# Design review: a minibinder for a UPF0262 family protein

The target is a UPF0262 family protein from Rhodobacterales.

Target sequence: MTERLSQITLESSDGRAPSPEIEQEQNVAIFDLIEENHFALKHAPAGPYQLALGLAGSRLTFDLKCEDGSAATQFTVTLGELRQIVKDYTQICASYYEAVRSKPPAEIEVLDEARRAIHLEGARTLITVLDDYAVLDEDTARRLFTLVCALAA

Starting binder sequence: SLTPQEQILEKYFKVIFFVMKERDRSPKGKLSDKNKKFAREELKKIVEAAKDDPELMEYFNEFGPLVEAVIQ

Modelled complex:
């Protein structure tokens, strides 16, 4: 299949390594994404692609190479609407962590539903933000949004 | 330093947080069979470690239905 990502690397602007727990989460997300995804560039050579994903300030950079190492494309998007969604997801995850420790199950369930809705909104917004450059399905977008959140942490 | 009870609860919270985040990014928002098995195995170890602690067992019983729903 040529409409897929075959490799992903994350490039942090501060160069600081994440905690072991966060690094493990990132590695699992990357492995699952690579195993099954749909990602097709609109105006570039055919895939599969090697993606280097970076975040500096509010600029999210996609650097894509073909399997032979030649450049496929490079583009940058401004987070824009994604910035607030990433912030909201981070905040509700923290609220959820606190709620699991101290709140009754019904309140935790409400927070869980809200948290999942925010993550899905992030995935769908990412599809829209990337539409000028690439087509990706919702499941691929879910996993990419997780990686965007990891870069923003 | 954490008490033994607190150590058991921290392991439990780590499993719950793993499950919720994994579910978010999984296809259709559902855990894979591999991740369901991992979560169930870890929870089994945690419950076994707590079996002689009535306070922890009451807590785990109260939240059992929620955890099952999350793992499903």
């Amino acid at each position: 299949m040529t409409e897929r990502l075959s490799q992903i690397t994350l490039e942090s602007s501060d160069g600081r390594a994440p905690s072991p727990e966060i690094e493990q989460e990132q590695n699992v997300a990357i492995f699952d994404l690579i195993e099954e995804n749909h990602f097709a560039l609109k105006h570039a050579p055919a895939g599969p692609y090697q993606l280097a994903l970076g975040l500096a300030g509010s600029r999210l950079t996609f650097d894509l190479k073909c399997e032979d190492g030649s450049a496929a494309t490079q583009f940058t998007v401004t987070l824009g609407e994604l910035r607030q969604i990433v912030k909201d997801y981070t905040q509700i995850c923290a609220s959820y962590y606190e709620a699991v420790r101290s709140k009754p199950p019904a309140e935790i369930e409400v927070l869980d539903e809200a948290r999942r809705a925010i993550h899905l909104e992030g995935a769908r917004t990412l599809i829209t933000v990337l539409d000028d450059y690439a087509v990706l399905d919702e499941d691929t977008a879910r996993r990419l949004f997780t990686l965007v959140c990891a870069l923003a942490a | 330093s954490l008490t033994p009870q607190e150590q058991i609860l921290e392991k439990y919270f780590k499993v719950i947080f793993f499950v919720m985040k994994e579910r978010d990014r999984s296809p259709k928002g559902k855990l894979s069979d591999k991740n369901k098995k991992f979560a169930r195995e870890e929870l089994k170890k945690i419950v076994e470690a707590a079996k002689d602690d009535p306070e922890l067992m009451e807590y785990f019983n109260e939240f059992g239905p929620l955890v099952e729903a999350v793992i499903q």

All structures and outcomes here are computed predictions, untested by experiment.

## Round 1: K21F

With K21F in the binder's first helix, the target is predicted to be engaged worse than by the starting design, which remains the reference. Binder K21 forms a salt bridge with target E25 and a hydrogen bond to target Y97. Phenylalanine can make neither, which may explain the loss, but the variant's placement is too uncertain to read new contacts.

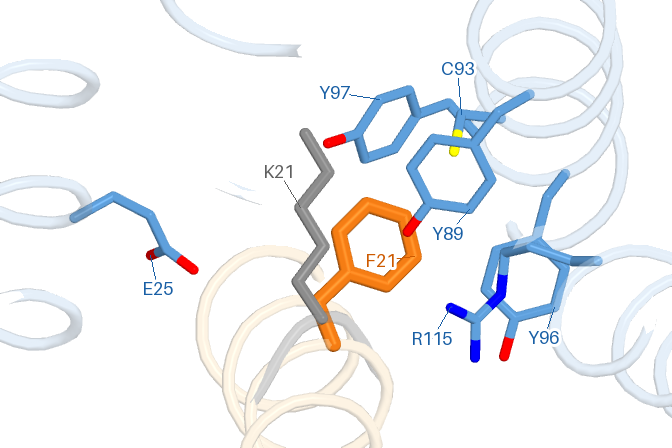
K21F beside target E25, Y89 and Y97, with the old side chain in gray, the new in orange and target residues in blue. Throughout, dashed lines are the polar contacts of just the one model drawn; the text follows the consensus of the predictions, so the two can differ.

## Round 2: F13D and L66Y

Judged against the reference, F13D with L66Y confers diminished predicted binding. Binder F13, in helix 1, rests against target V100 and R101, while binder L66, in helix 3, meets target P105 and I108. The variant cannot be placed reliably. Either a charge or a bulkier ring could disturb this largely nonpolar packing, and their effects cannot be separated.

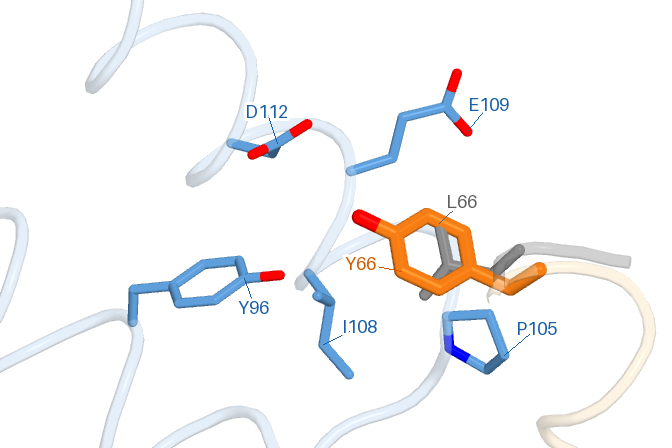
L66Y near target P105, I108 and E109.

## Round 3: R25S

The R25S mutant looks like an improvement in the prediction and becomes the reference. At the end of helix 1, binder R25 lies against target A29, R143 and T146. Serine keeps the backbone hydrogen bond to R143 and adds a hydrogen bond to T146.

Nearby, binder E22 gains a salt bridge to target R143, and binder D24 gains contacts with target Y89 and H119, although binder F17 and P27 lose some packing. The smaller residue plausibly lets this helix end seat better.

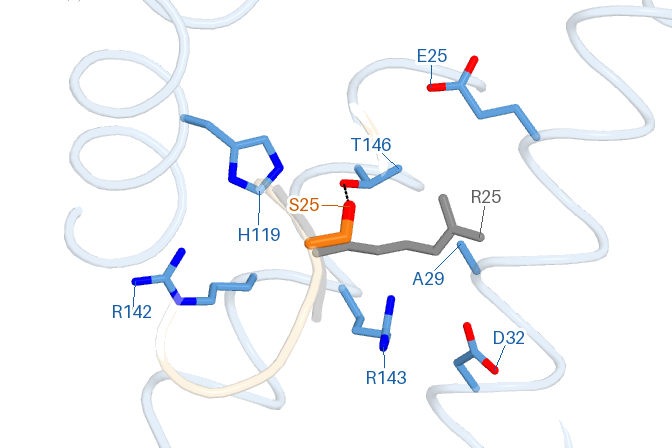
R25S among target A29, R143 and T146.

## Round 4: I16M and K28N

Together, I16M and K28N probably impair binding, as modelled. Binder I16 in helix 1 sits against target V100, whereas methionine finds no lasting partner. In the binder's loop, K28 has a backbone hydrogen bond to target D139, which asparagine only grazes. Both sites lose contact, so either edit could be responsible.

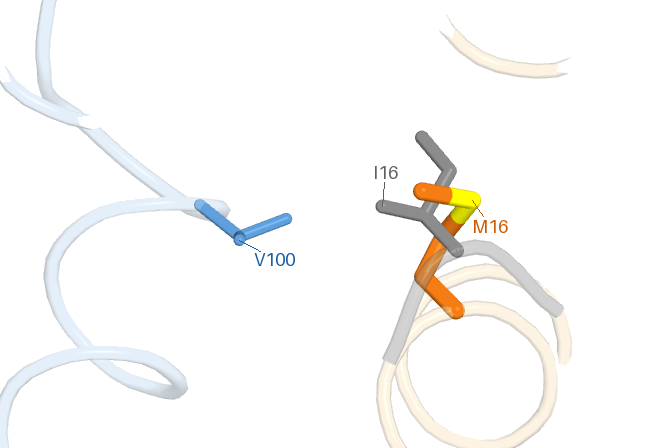
I16M next to target V100.

## Round 5: Y59R

Checked in silico, Y59R looks like a binder upgrade, and it joins R25S in the reference. Before the edit, binder Y59 in helix 3 only brushes target V100. Arginine makes a hydrogen bond to the backbone of target R101. A long, flexible donor probably suits the exposed carbonyls where this target helix ends, enough to outweigh packing lost at binder I16 and L66.

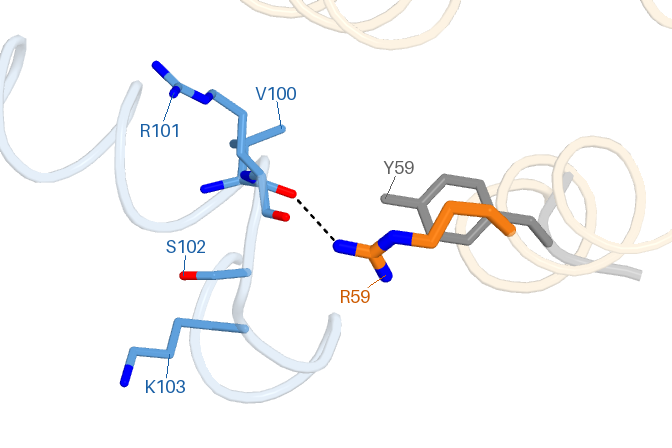
Y59R beside target V100, R101, S102 and K103.

## Round 6: K21F

With K21F placed in the updated reference, predicted engagement of the target is far worse. Binder K21 now lies against target C93, while the phenylalanine merely skims target E25, V28, Y89 and R115. Further along the helix, binder E10 loses its bonds to target Y97 and R101, and binder F13 also leaves R101. The ring appears to shift the helix without finding a snug seat.

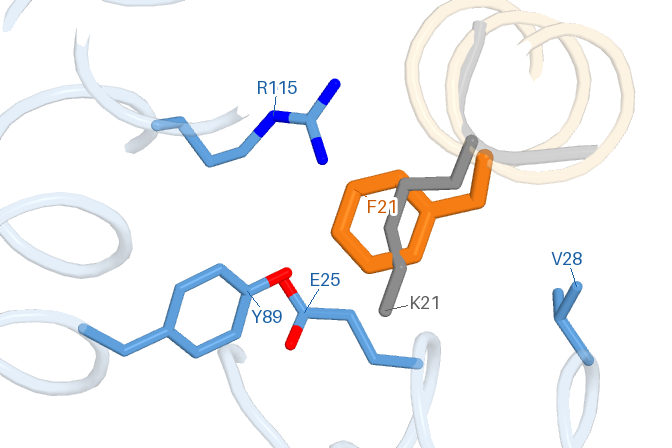
K21F near target E25, V28, Y89 and R115, with the old binder laid onto the new pose.

## Round 7: D24E

Judged against the reference, D24E confers greatly diminished binding in the prediction. Binder D24, late in helix 1, has a salt bridge to target R115, a hydrogen bond to target Y89 and backbone hydrogen bonds to target H119 and R142. No dependable pose emerges with glutamate. Because the charge is unchanged, the added length is the likely problem in this closely fitted polar site.

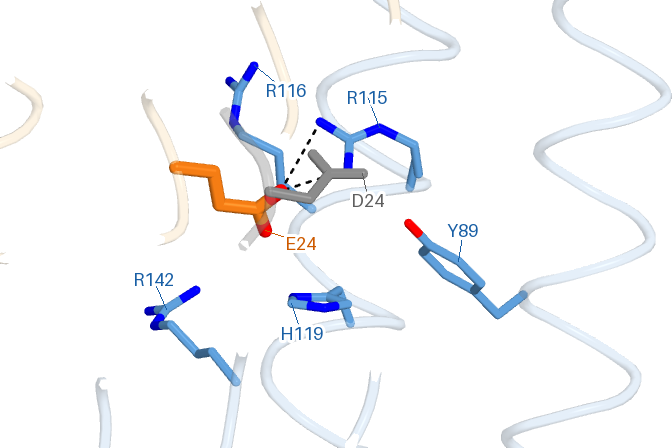
D24E among target Y89, R115, H119 and R142.

## Round 8: R59D

The R59D mutant looks like a step backward in computed binding. Binder R59 donates a hydrogen bond to the backbone of target R101, but aspartate holds no consistent contact, and binder E62 also comes away from target P105. A short carboxylate cannot donate to a carbonyl, which supports the reading that this position benefits from a donor with reach.

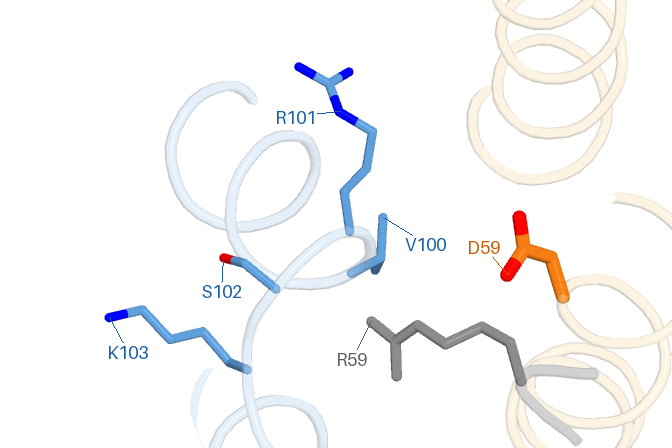
R59D beside target V100, R101, S102 and K103.

## Round 9: D24W

D24W is predicted to impair binding severely. Tryptophan removes the charge that pairs binder D24 with target R115 and brings a large ring to the spot beside target Y89 and H119. Both changes probably hurt, though the modelled complex is too uncertain to show how.

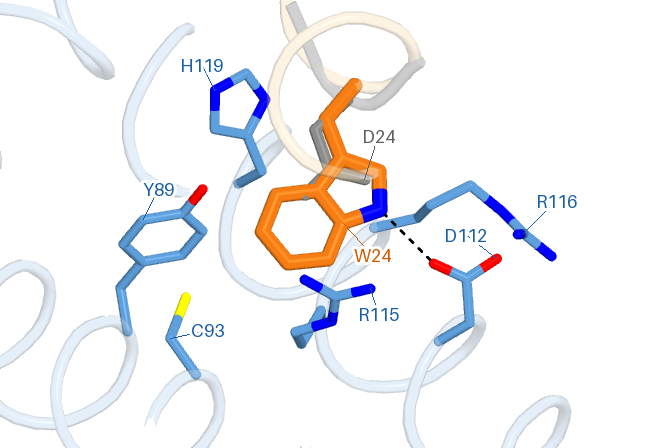
D24W among target Y89, R115, R116 and H119.

## Round 10: K21F and S25R

Checked in silico, K21F with S25R looks like a major downgrade. Binder F21 keeps the lysine's contact with target C93 and adds target Y97 and R115. Restoring binder R25 trades serine's hydrogen bond to target T146 for salt bridges with target E25 and D32.

These contacts look attractive and do not explain the result. The cost may lie with the neighbours, since binder E22 and D24 give up the contacts they gained in round 3.

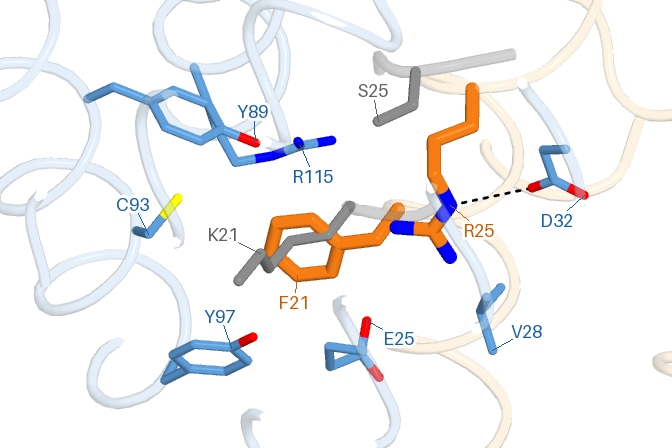
S25R and K21F with target E25, D32, C93, Y97 and R115.

## Round 11: K28Y and L66R

With K28Y and L66R in place, the target is expected to be engaged far worse than by the reference. Tyrosine loses the backbone hydrogen bond from binder K28 to target D139 and finds no stable substitute. Binder position 66 exchanges contact with target E109 for contact with target I108 and a salt bridge to target D112. That new charge pair is not enough, and neither edit can be blamed alone.

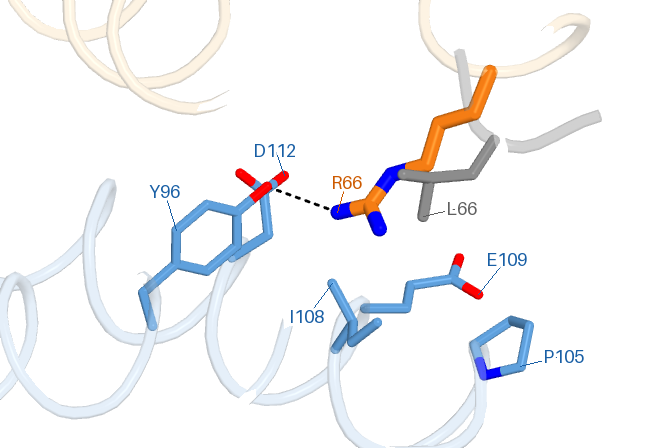
L66R near target I108, E109 and D112.

## Round 12: F17I

Judged against the reference, F17I confers sharply diminished predicted binding. Binder F17, midway along helix 1, nestles against target C93, Y96 and Y97. The variant has no trustworthy placement. Isoleucine is also hydrophobic, so the reach and flat face of the ring probably matter against these tyrosines.

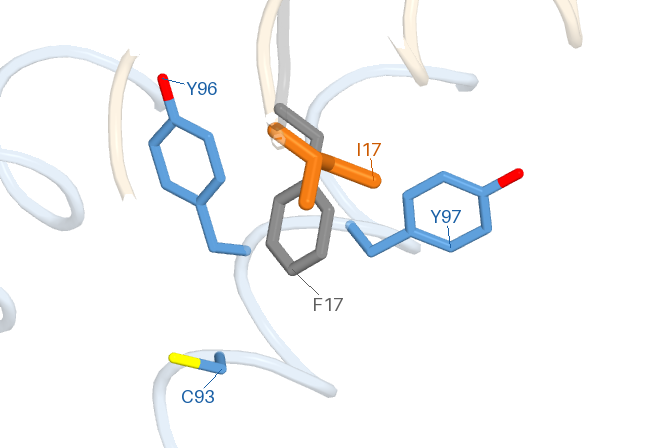
F17I by target C93, Y96 and Y97, with the variant laid onto the earlier design's pose.

## Round 13: D24T

The D24T mutant looks like a long step backward in the prediction, with no well-defined binding mode. Threonine is small and polar, but it is branched and cannot replace the salt bridge from binder D24 to target R115. Taken with glutamate and tryptophan, it suggests that the site needs both the charge and the size of aspartate.

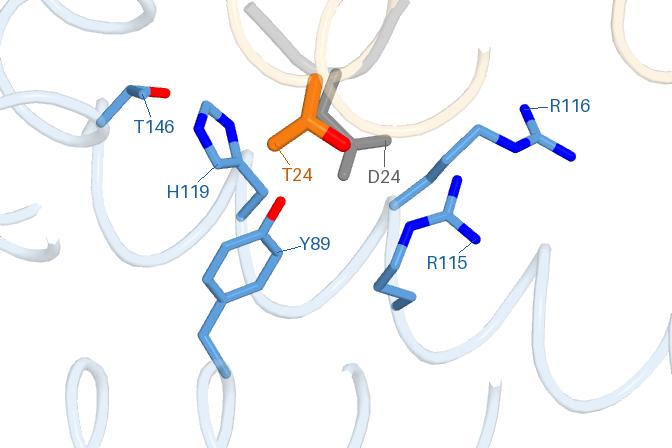
D24T by target Y89, R115 and H119, with the variant laid onto the earlier design's pose.

## Round 14: E22A

E22A probably impairs binding badly, according to the prediction. Binder E22 in helix 1 sits near the like charge of target D32 but also forms a salt bridge with target R143. Alanine removes both interactions and makes only glancing contact with target V28 and D32. Binder D24 also loses its hydrogen bond to target Y89. Relieving the repulsion apparently costs more than it returns.

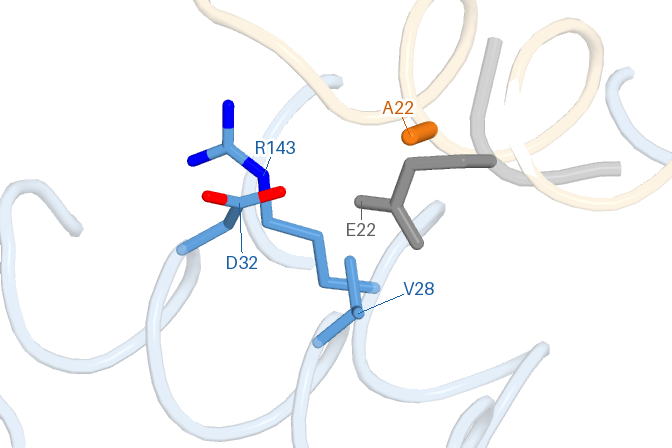
E22A near target V28, D32 and R143.

## Round 15: F17R

Checked in silico, F17R looks like a steep downgrade. Arginine has the reach that isoleucine lacks, but it brings a charge to the patch of target C93, Y96 and Y97 covered by binder F17. The variant yields no reliable complex, so the preference for a neutral aromatic ring remains an inference.

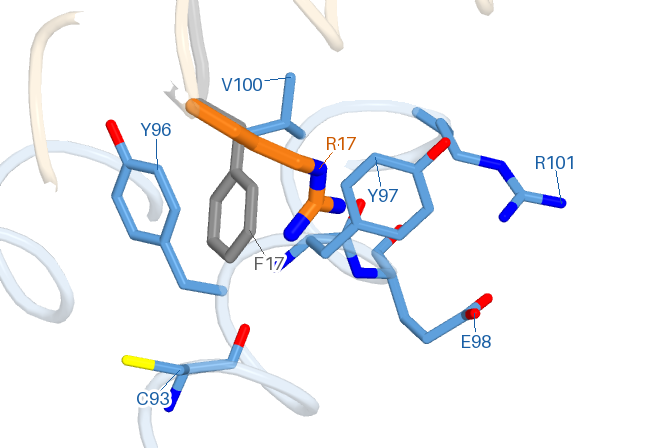
F17R by target C93, Y96 and Y97, with the variant laid onto the earlier design's pose.

## Round 16: K21F and F63L

With K21F and F63L in place, the target is predicted to be engaged far better, and both edits enter the reference. Where binder K21 touched target C93, F21 now settles against target Q24, E25, V28 and Y97. In helix 3, binder L63 has only faint contact with target V100 and I108, much as F63 did. Binder K14, I16 and F17 gain contacts with target Q24, V100 and E21 respectively, while binder E10 and M20 lose some of theirs.

K21F alone does far worse on the same reference in round 6, so its value depends on F63L. The smaller leucine may let the binder shift into a position that accommodates the new ring. Without a variant carrying F63L alone, the gain belongs to the pair.

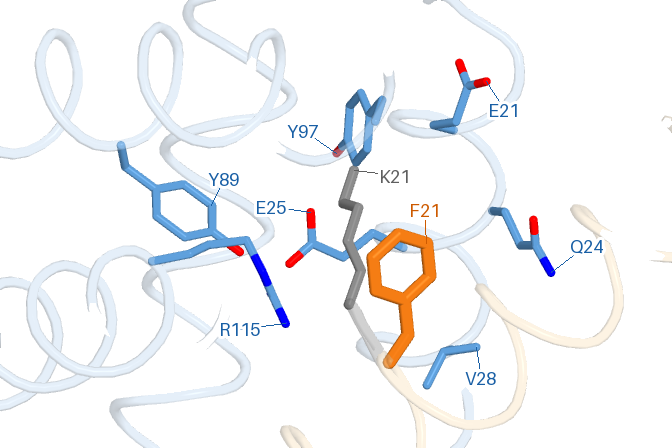
K21F among target Q24, E25, V28 and Y97.

## Round 17: L66K

Judged against the new reference, L66K confers much weaker modelled binding. Binder L66 now lies across target P105, I108 and E109. Lysine might seem a good partner for that glutamate, but the variant cannot be positioned with confidence. The proline and isoleucine probably favor a compact nonpolar neighbour, consistent with the paired edits that put tyrosine or arginine here.

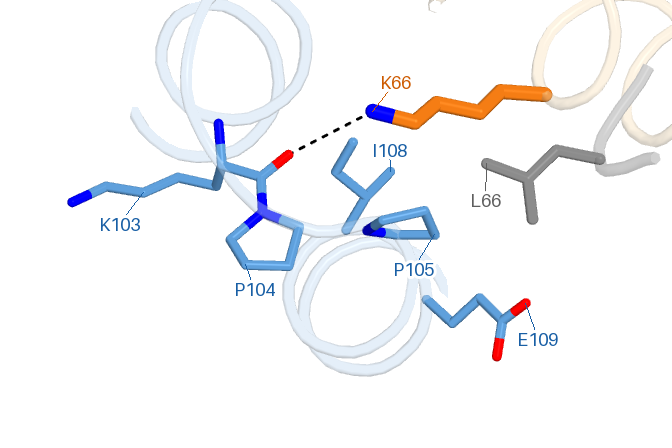
L66K near target P105, I108 and E109.

## Round 18: F17Q and P27R

The mutant with F17Q and P27R looks like a large step backward in predicted binding. Binder F17 contacts target E21, Y96, Y97 and V100, of which glutamine retains only Y97. In the binder's loop, P27 rests on target D139, whereas arginine turns to a salt bridge with target E36. Binder F21 also loses target Q24 and V28. Removing the ring at position 17 is a plausible cause, but the loop edit may contribute.

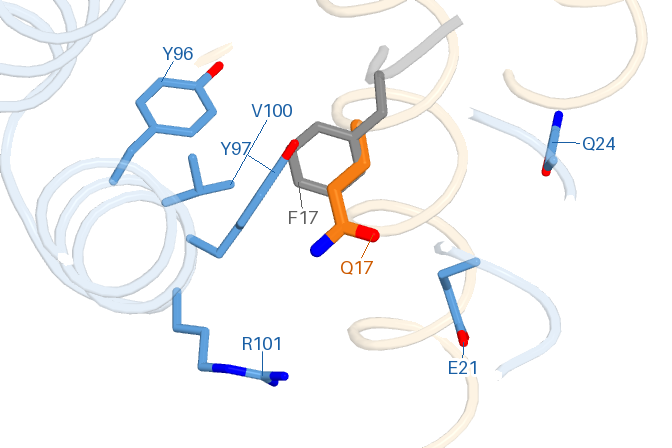
F17Q among target E21, Y96, Y97 and V100.

## Round 19: F13M

F13M is expected to impair binding greatly, so the reference stands. Binder F13 covers target V100 and R101, while methionine keeps R101 and moves from V100 to target Y97. Binder F17 loses target E21 and V100, and binder K14 loses its backbone hydrogen bond to target Q24. Despite some new contacts elsewhere, the flexible side chain seems less able than the ring to hold helix 1 in position.

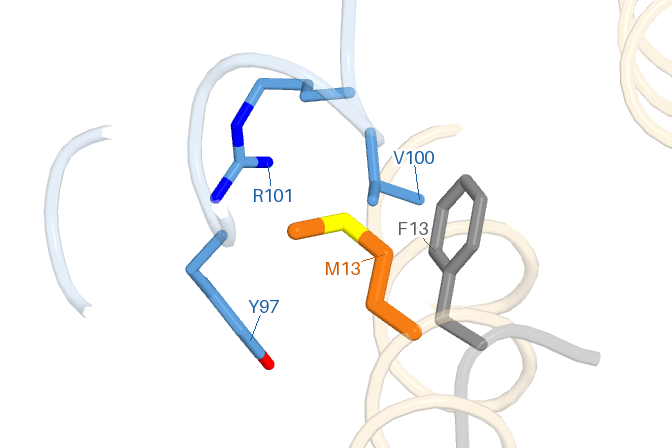
F13M beside target Y97, V100 and R101.

## The best design

The best design is the reference from round 16, carrying K21F, R25S, Y59R and F63L. Its predicted binding is far better than that of the starting design, and its interface is modelled with confidence.

Final binder sequence: SLTPQEQILEKYFKVIFFVMFERDSSPKGKLSDKNKKFAREELKKIVEAAKDDPELMERFNELGPLVEAVIQ

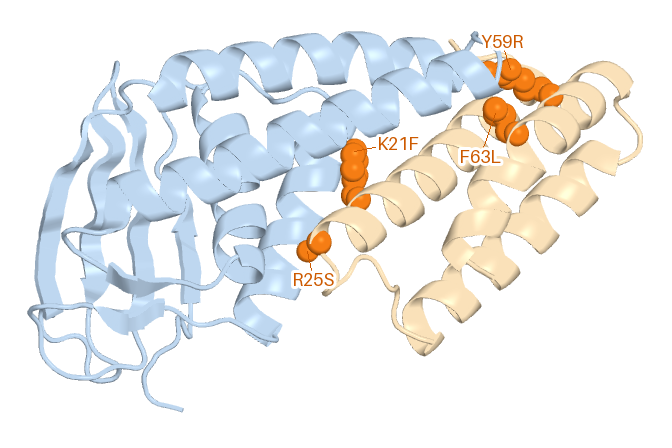
The whole final complex, with the target in pale blue, the binder in pale orange and the side chains from K21F, R25S, Y59R and F63L as orange spheres.

## What this target wants from a binder

The predictions favor an aromatic face on helix 1. Binder F13 and F17, helped by I16, cover the target surface formed by Y96, Y97, V100 and R101, and even hydrophobic replacements for the two rings fare badly. Binder F21 extends this face toward target Q24, E25 and V28, but it is favored only alongside L63, so the two are best kept together.

At the end of that helix, the predictions favor closely fitted polar side chains. Position 24 calls for aspartate facing target R115, and position 25 does better with serine than arginine, hydrogen bonding to target D32 and R143 in the final design. Binder E22 is preferred to alanine despite the nearby like charge, although that comparison comes from an earlier reference whose salt bridge to target R143 is absent from the final interface.

On helix 3, they favor a long hydrogen bond donor at position 59, where arginine reaches the backbone of target V100 and K103, and leucine at position 66 against target P105 and I108.

The predictions argue against resizing or neutralizing binder D24 and against placing charges at binder positions 13, 17 or 66. They also argue against accepting an edit for a new salt bridge alone, since several variants gain one, lose established contacts elsewhere and rank lower.